Designing a minibinder for a Nocardiopsaceae CdiI immunity protein

The target is a CdiI immunity protein domain-containing protein from Nocardiopsaceae.

Target sequence: MTESLRGVYELQGMFHQDWDLDYESWDEVIEDFARSRSAYASAAVTELANMAEQWSEKRIRKEIRVIVTQKEAAKLPQPRWKNAALTLRERIIAAQRNYGHWSTD

Starting binder sequence: MDEKVVEILADFQERKKGKTPKEIKKIIKELEKKYGVSLKEMVIKSYMILENDEIDDEYPFDLADDALSTLILIDEEALEAYEKLENQ

The two are predicted to dock like this:
């Protein structure tokens, strides 16, 4: 149970207070996550799908609000936080496709 | 959540369906007059209480979250107020 969020927690840690000193954008953080922490990125993809399928809106928000801010989630239709989790998942997958194939792309 | 707050948030959710930001701002003023409340203050306060509540009351949370989401997209002051409280 506790290990089911290892990917999400690793990504959450990349959004430390001063993350925007090291990255120009949110997208750059996601791309770096997928590229430099590929096993965690794969875990996060699975964890976010499970969240969207099985968790309440409040529980999802609690775990991902550091990554997906309230302002960004507000742009999504209801069920807002399930859709935020799915959107985040899609962005990680897209980054994996672009950067996860360094030598074989 | 207070039954009156639930009534107001449900009324807001129903009235705002399919409306533009300009129309929603007018609806907010109408609701504030009807119920004698500051909708912005009520929504943010209710959301912060529900966020910290150990009980996962799905319906009150969904109402408050939907109201907050609408407010912060159309009212920069509401967004700033929310972010200030969230960062305490």
């Amino acid at each position: 149970m506790t290990e089911s969020l290892r990917g999400v927690y690793e990504l959450q840690g990349m959004f430390h207070q001063d993350w925007d000193l090291d990255y120009e954008s949110w997208d750059e953080v996601i791309e770096d996550f997928a590229r430099s922490r590929s096993a965690y990125a794969s875990a996060a993809v699975t964890e976010l799908a499970n969240m969207a399928e099985q968790w309440s809106e409040k529980r999802i928000r609690k775990e991902i609000r550091v990554i997906v801010t309230q302002k960004e989630a507000a742009k999504l239709p209801q069920p807002r936080w399930k859709n935020a989790a799915l959107t985040l998942r899609e962005r990680i997958i897209a980054a994996q496709r672009n950067y996860g194939h360094w030598s074989t792309d | 959540m207070d039954e009156k707050v639930v009534e107001i948030l449900a009324d807001f959710q129903e009235r705002k369906k399919g409306k533009t930001p300009k129309e929603i701002k007018k609806i907010i003023k109408e609701l504030e007059k009807k119920y004698g409340v500051s909708l912005k203050e009520m929504v943010i306060k209710s959301y912060m209480i529900l966020e910290n509540d150990e009980i996962d009351d799905e319906y009150p949370f969904d109402l408050a979250d939907d109201a907050l989401s609408t407010l912060i997209l159309i009212d920069e002051e509401a967004l700033e107020a929310y972010e200030k409280l969230e960062n305490q």

All structures and binding effects described here are computed predictions, and none has been measured.

1. What does L50A, in the binder's third helix, do to the starting design? It is computed to be unfavorable, so the starting design remains the parent, the best design so far. Position 50 keeps its backbone hydrogen bond to target K58. Nearby, binder D56 stops resting against K58, and binder E58 settles against target S56. These small shifts do not clearly explain the cost.

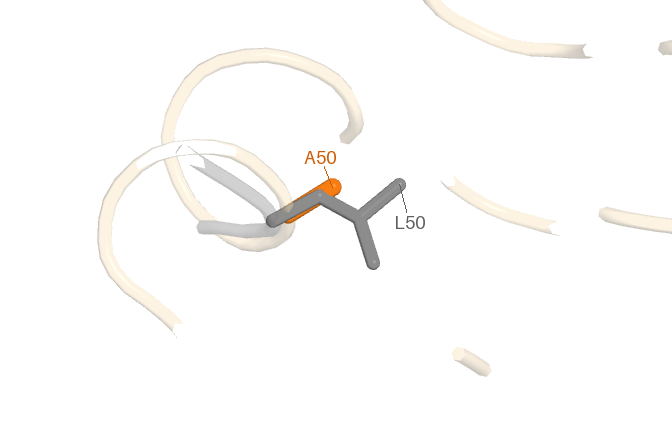
L50A, with the old side chain gray and the new one orange; target residues are blue in close-ups, but none is near enough to appear here. Here and below, any dashes link polar atoms that lie close in one sampled model; a bond that most other predictions lack is treated as absent in the text.

2. How does E86V fare in the binder's fifth helix? The replacement is computed to be unfavorable and is dropped. Glutamate forms salt bridges with target R61 and R65, whereas valine only grazes R65. A short, nonpolar side chain cannot pair with these arginines, which probably accounts for the loss.

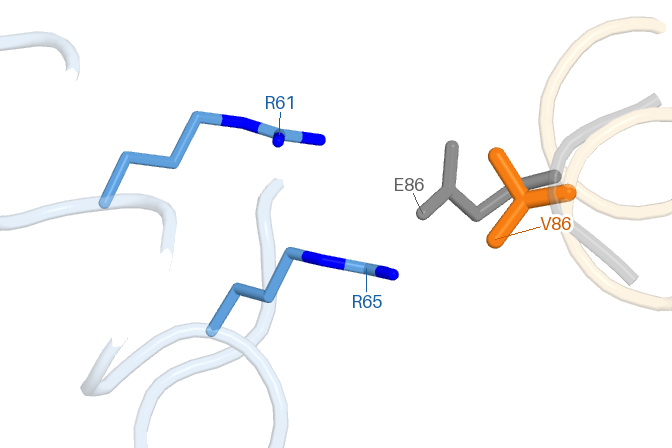
E86V beside target R61 and R65.

3. What about L79E, in the same helix? Its computed effect is neutral, and the parent keeps leucine. Both side chains lie against target K71, and glutamate adds a salt bridge to it. An extra charge pair need not bring a gain, perhaps because both charges give up some contact with water to form it.

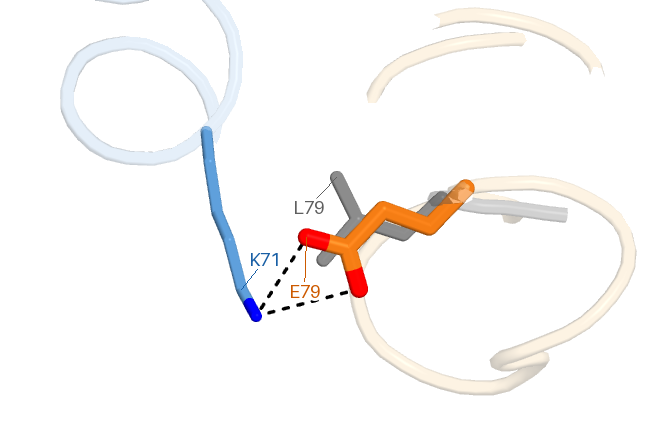
L79E beside target K71.

4. What follows from F61V in the binder's fourth helix? This design is computed to be about level with the parent, which stays. Phenylalanine lies against target E57 and K58, while valine reaches only K58. Elsewhere, binder Y47 loses its contacts with target R61 and Q70, but binder L50, N52 and D53 gain contacts with target R61, K58 and K62, respectively. The rearrangement may offset the missing ring.

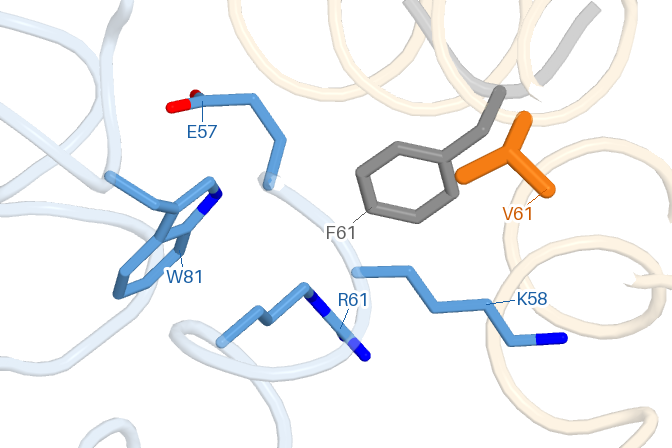
F61V with target E57, K58, R61 and W81.

5. Further along that helix, what is the effect of L73V? It is computed to be unfavorable, so leucine stays. Leucine covers target A74 and K75, but valine touches only A74, and binder S69 also loses its hydrogen bond to target R80. The longer nonpolar side chain seems better able to span this stretch of target helix.

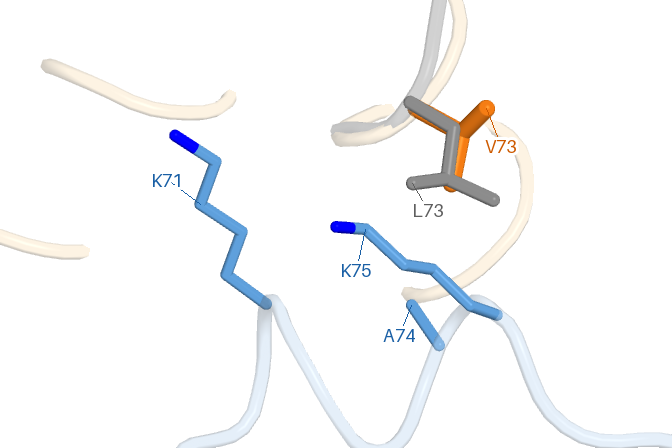
L73V with target K71, A74 and K75.

6. What happens when E51R reverses a charge in the binder's third helix? The computed result is about unchanged, and the replacement is not kept. Glutamate forms salt bridges with target R61 and R65. Arginine gives these up and brings a positive charge near R61, though it still rests against that residue. The contacts do not explain why this costs so little.

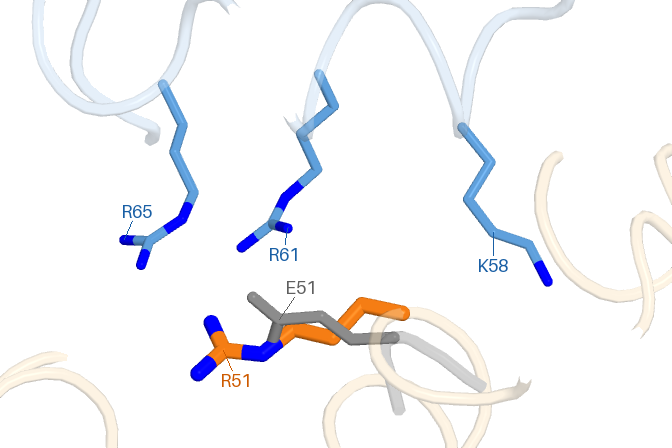
E51R with target K58, R61 and R65.

7. How does the design respond to D65W in its fourth helix? The replacement is computed to be strongly unfavorable and is discarded. Aspartate hydrogen-bonds to target Q70 and W81 and forms a salt bridge with target R80. With tryptophan, no reliable bound arrangement is predicted. A bulky, uncharged ring probably cannot fit this polar site or replace the carboxylate's bonds.

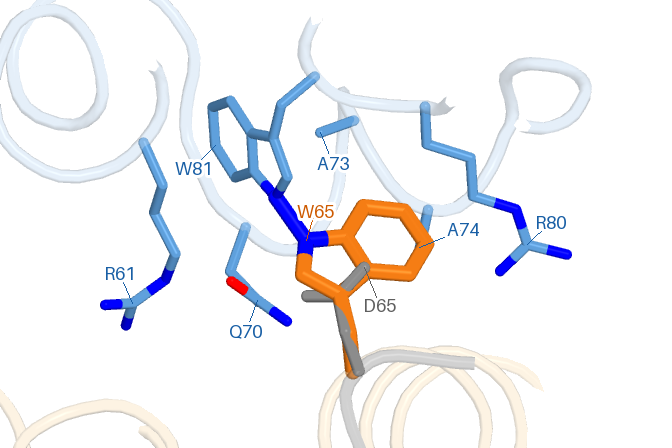
D65W among target R61, Q70, A73, A74, R80 and W81.

8. Does F61Y, which adds a hydroxyl to a ring in the fourth helix, change anything? It is computed to be neutral, so phenylalanine remains. Tyrosine keeps the contacts with target E57 and K58 and also reaches target R61. As with valine, binder Y47 lets go of target R61 and Q70 while other contacts form. Position 61 appears to accept quite different side chains.

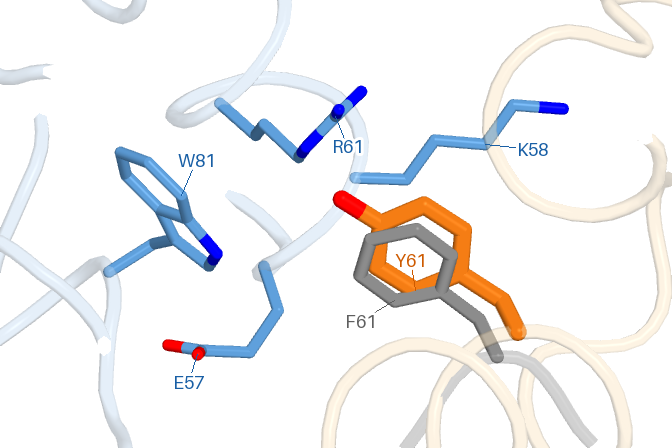
F61Y with target E57, K58, R61 and W81.

9. What does I55D do in the loop between the binder's third and fourth helices? It makes no clear computed difference, and the parent stands. Both residues hydrogen-bond to target K58 through the backbone. That bond does not need a particular side chain, which may explain why such different chemistry is tolerated.

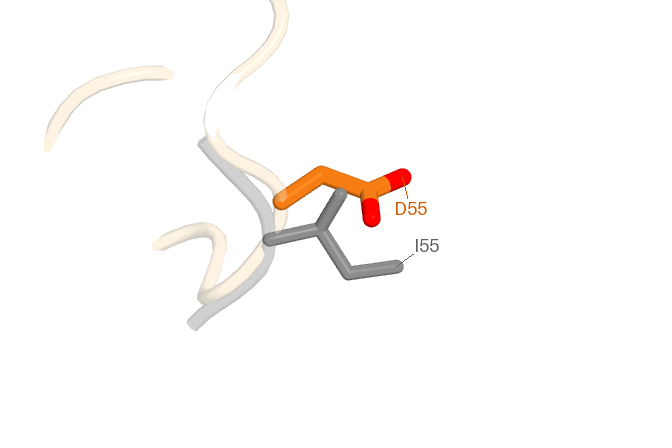
I55D, with no target residue near enough to be drawn.

10. How does K16R fare in the binder's first helix? It is computed to be favorable, and this design becomes the parent. Lysine has no lasting contact with the target, while arginine brushes target Q78. Binder L50 now rests against target R61, binder F61 meets target W81, and binder S69 hydrogen-bonds to target Q70, while binder Y47 loses its contacts. The gain may be indirect, but similar shifts occur in neutral designs, so its cause is uncertain.

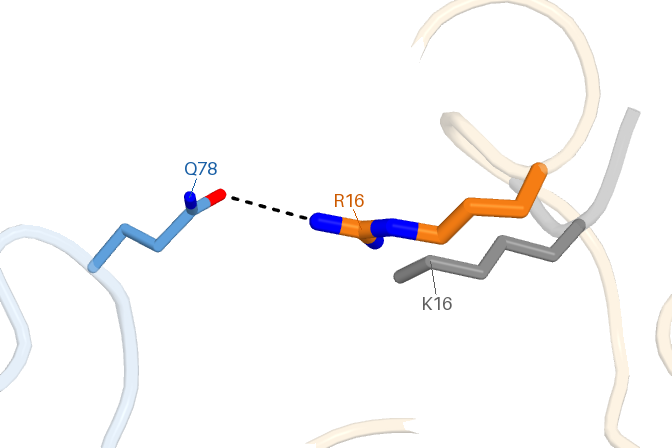
K16R beside target Q78.

11. With K16R carried forward, what comes of S69I in the fourth helix? The design is computed to be strongly unfavorable, and serine stays. Serine hydrogen-bonds to target Q70 and R80 and fits closely against target A74 and R80. Isoleucine leaves no dependable model of the complex. It lacks the hydroxyl, and its branched side chain probably crowds the site.

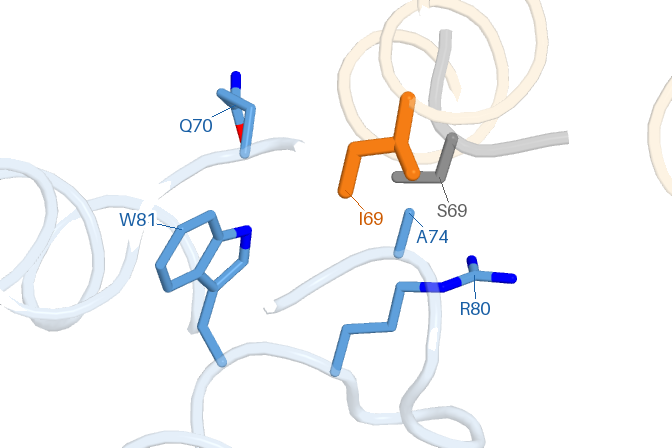
S69I with target Q70, A74, R80 and W81.

12. One turn along the helix, what does I72V do? This replacement is computed to be neutral and is not adopted. Isoleucine sits against target Q70, K71 and A74, while the shorter valine only skims K71 and A74. The closer packing apparently contributes little here, in contrast to neighboring binder position 73.

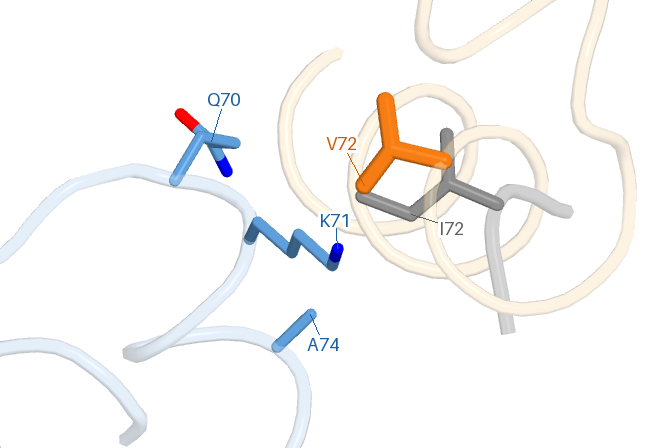
I72V with target Q70, K71 and A74.

13. What if S69Q puts a different polar residue in the fourth helix? The computed effect is strongly unfavorable, leaving the parent unchanged. Where serine bonds to target Q70 and R80, glutamine yields no trustworthy placement of the binder. Since a polar and a nonpolar replacement both fare badly, and both are larger than serine, limited room is the likeliest explanation.

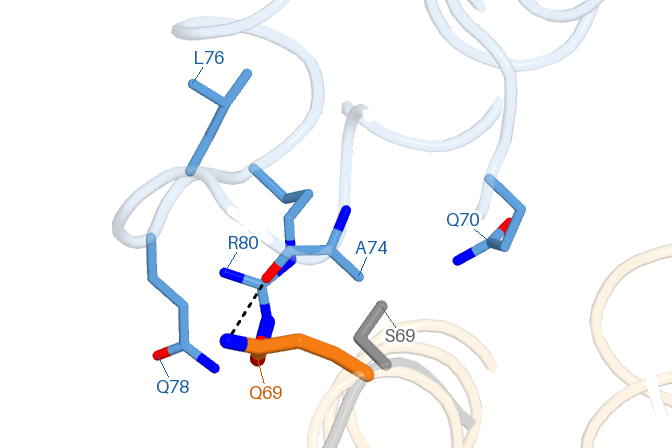
S69Q with target Q70, A74, L76, Q78 and R80.

14. How about L68R, at the adjacent binder position? It too is computed to be strongly unfavorable and is rejected. Both side chains touch target Q70, but arginine also places its charge near target R61. Binder L50, L79 and Y82 lose their packing against target R61, K71 and Q70, respectively. Repulsion and added length may together unsettle a wide part of the interface.

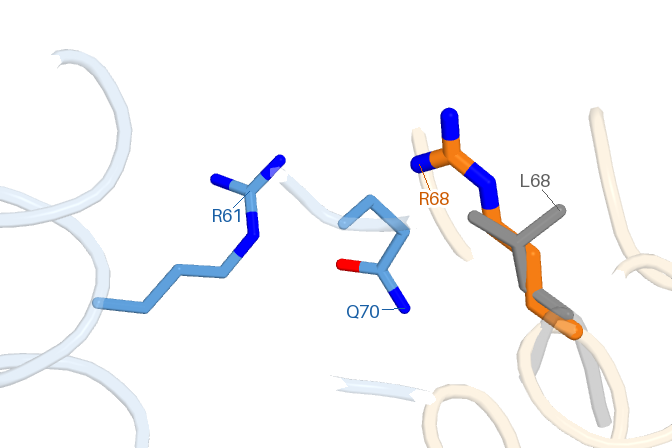
L68R beside target R61 and Q70.

15. What does E51R in the third helix do now that the parent carries K16R? This time it is computed to be unfavorable, so glutamate stays. The salt bridges to target R61 and R65 again give way to an arginine lying against the like-charged R61. Binder L50 and F61 also lose their recently gained contacts with target R61 and W81, while binder Y47 regains its own. The cost of a replacement can evidently depend on the parent.

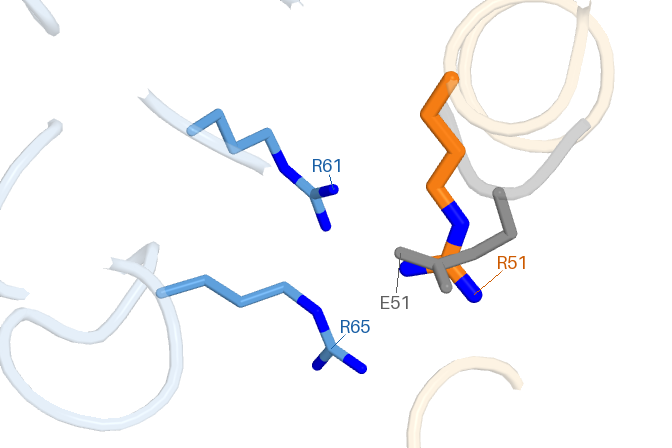
E51R beside target R61 and R65.

16. What is the effect of E86Q in the fifth helix? The design is computed to be unfavorable and is set aside. In this parent, glutamate forms a salt bridge with target R65. Glutamine makes only glancing contact with target R61 and R65, and binder E51 loses its own bridge to R65. Because glutamine preserves the size and still falls short, as valine does, the negative charge seems to be what matters.

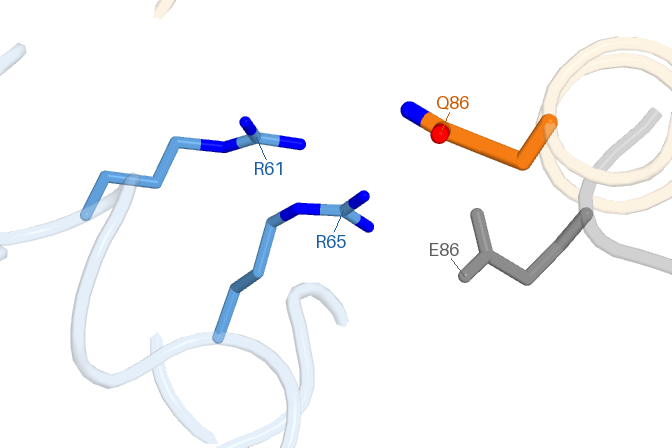
E86Q beside target R61 and R65.

17. In the loop after the third helix, how does N52E fare? It is computed to be unfavorable, and asparagine is retained. Asparagine lightly touches target K58, whereas glutamate finds no stable partner. Binder E51 loses its bridge to target R65, and binder L50 and F61 come away from target R61, although binder Y47 regains its contacts. An acid near a basic surface is apparently not enough by itself.

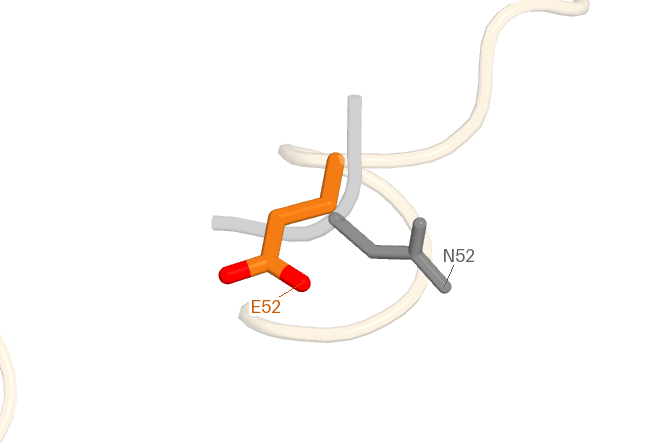
N52E, with no target residue near enough to be drawn.

18. What does M1P do at the binder's amino terminus? The replacement is computed to be favorable and is kept. Neither methionine nor proline makes a persistent contact with the target, so the interface offers no explanation.

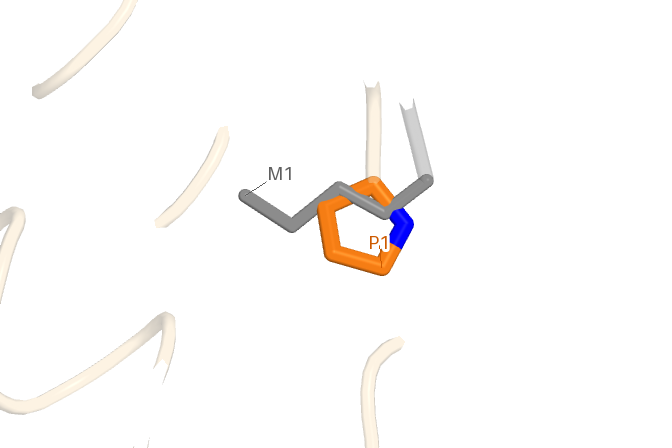
M1P, with no target residue near enough to be drawn.

The best design overall carries K16R and M1P. It is computed to be favorable relative to the start, and its interface is predicted with confidence.

Final binder sequence: PDEKVVEILADFQERRKGKTPKEIKKIIKELEKKYGVSLKEMVIKSYMILENDEIDDEYPFDLADDALSTLILIDEEALEAYEKLENQ

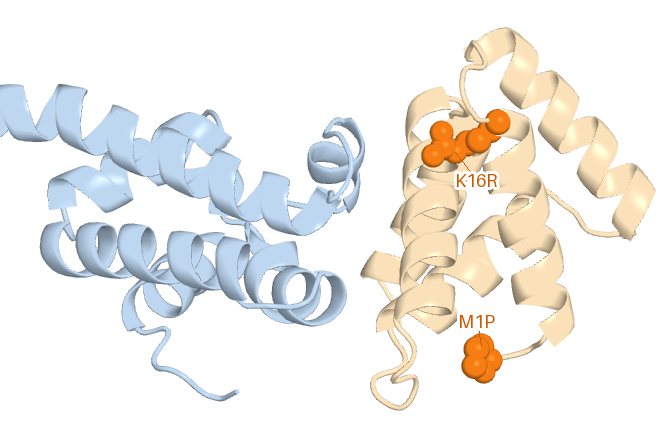
The whole final complex, with the target pale blue, the binder pale orange, and the side chains changed by K16R and M1P as orange spheres.

The predictions favor a binder that meets this basic surface with well-placed acids and closely fitted side chains. At the center, they favor aspartate at binder position 65 and a small serine at 69, bonding within the target patch of Q70, R80 and W81. Glutamate at binder position 86, and at 51 once R16 is present, is preferred opposite target R61 and R65. Leucine suits binder positions 50, 68 and 73, against target R61, Q70, and A74 with K75, respectively. Binder positions 55, 61, 72 and 79 tolerate the replacements tried, while binder R16 and P1 are favored despite little or no direct contact. The predictions weigh most heavily against bulk at binder positions 65 and 69 and arginine at 68. They also discourage removing the charge at 86, shortening the leucines at 50 and 73, and placing glutamate at 52.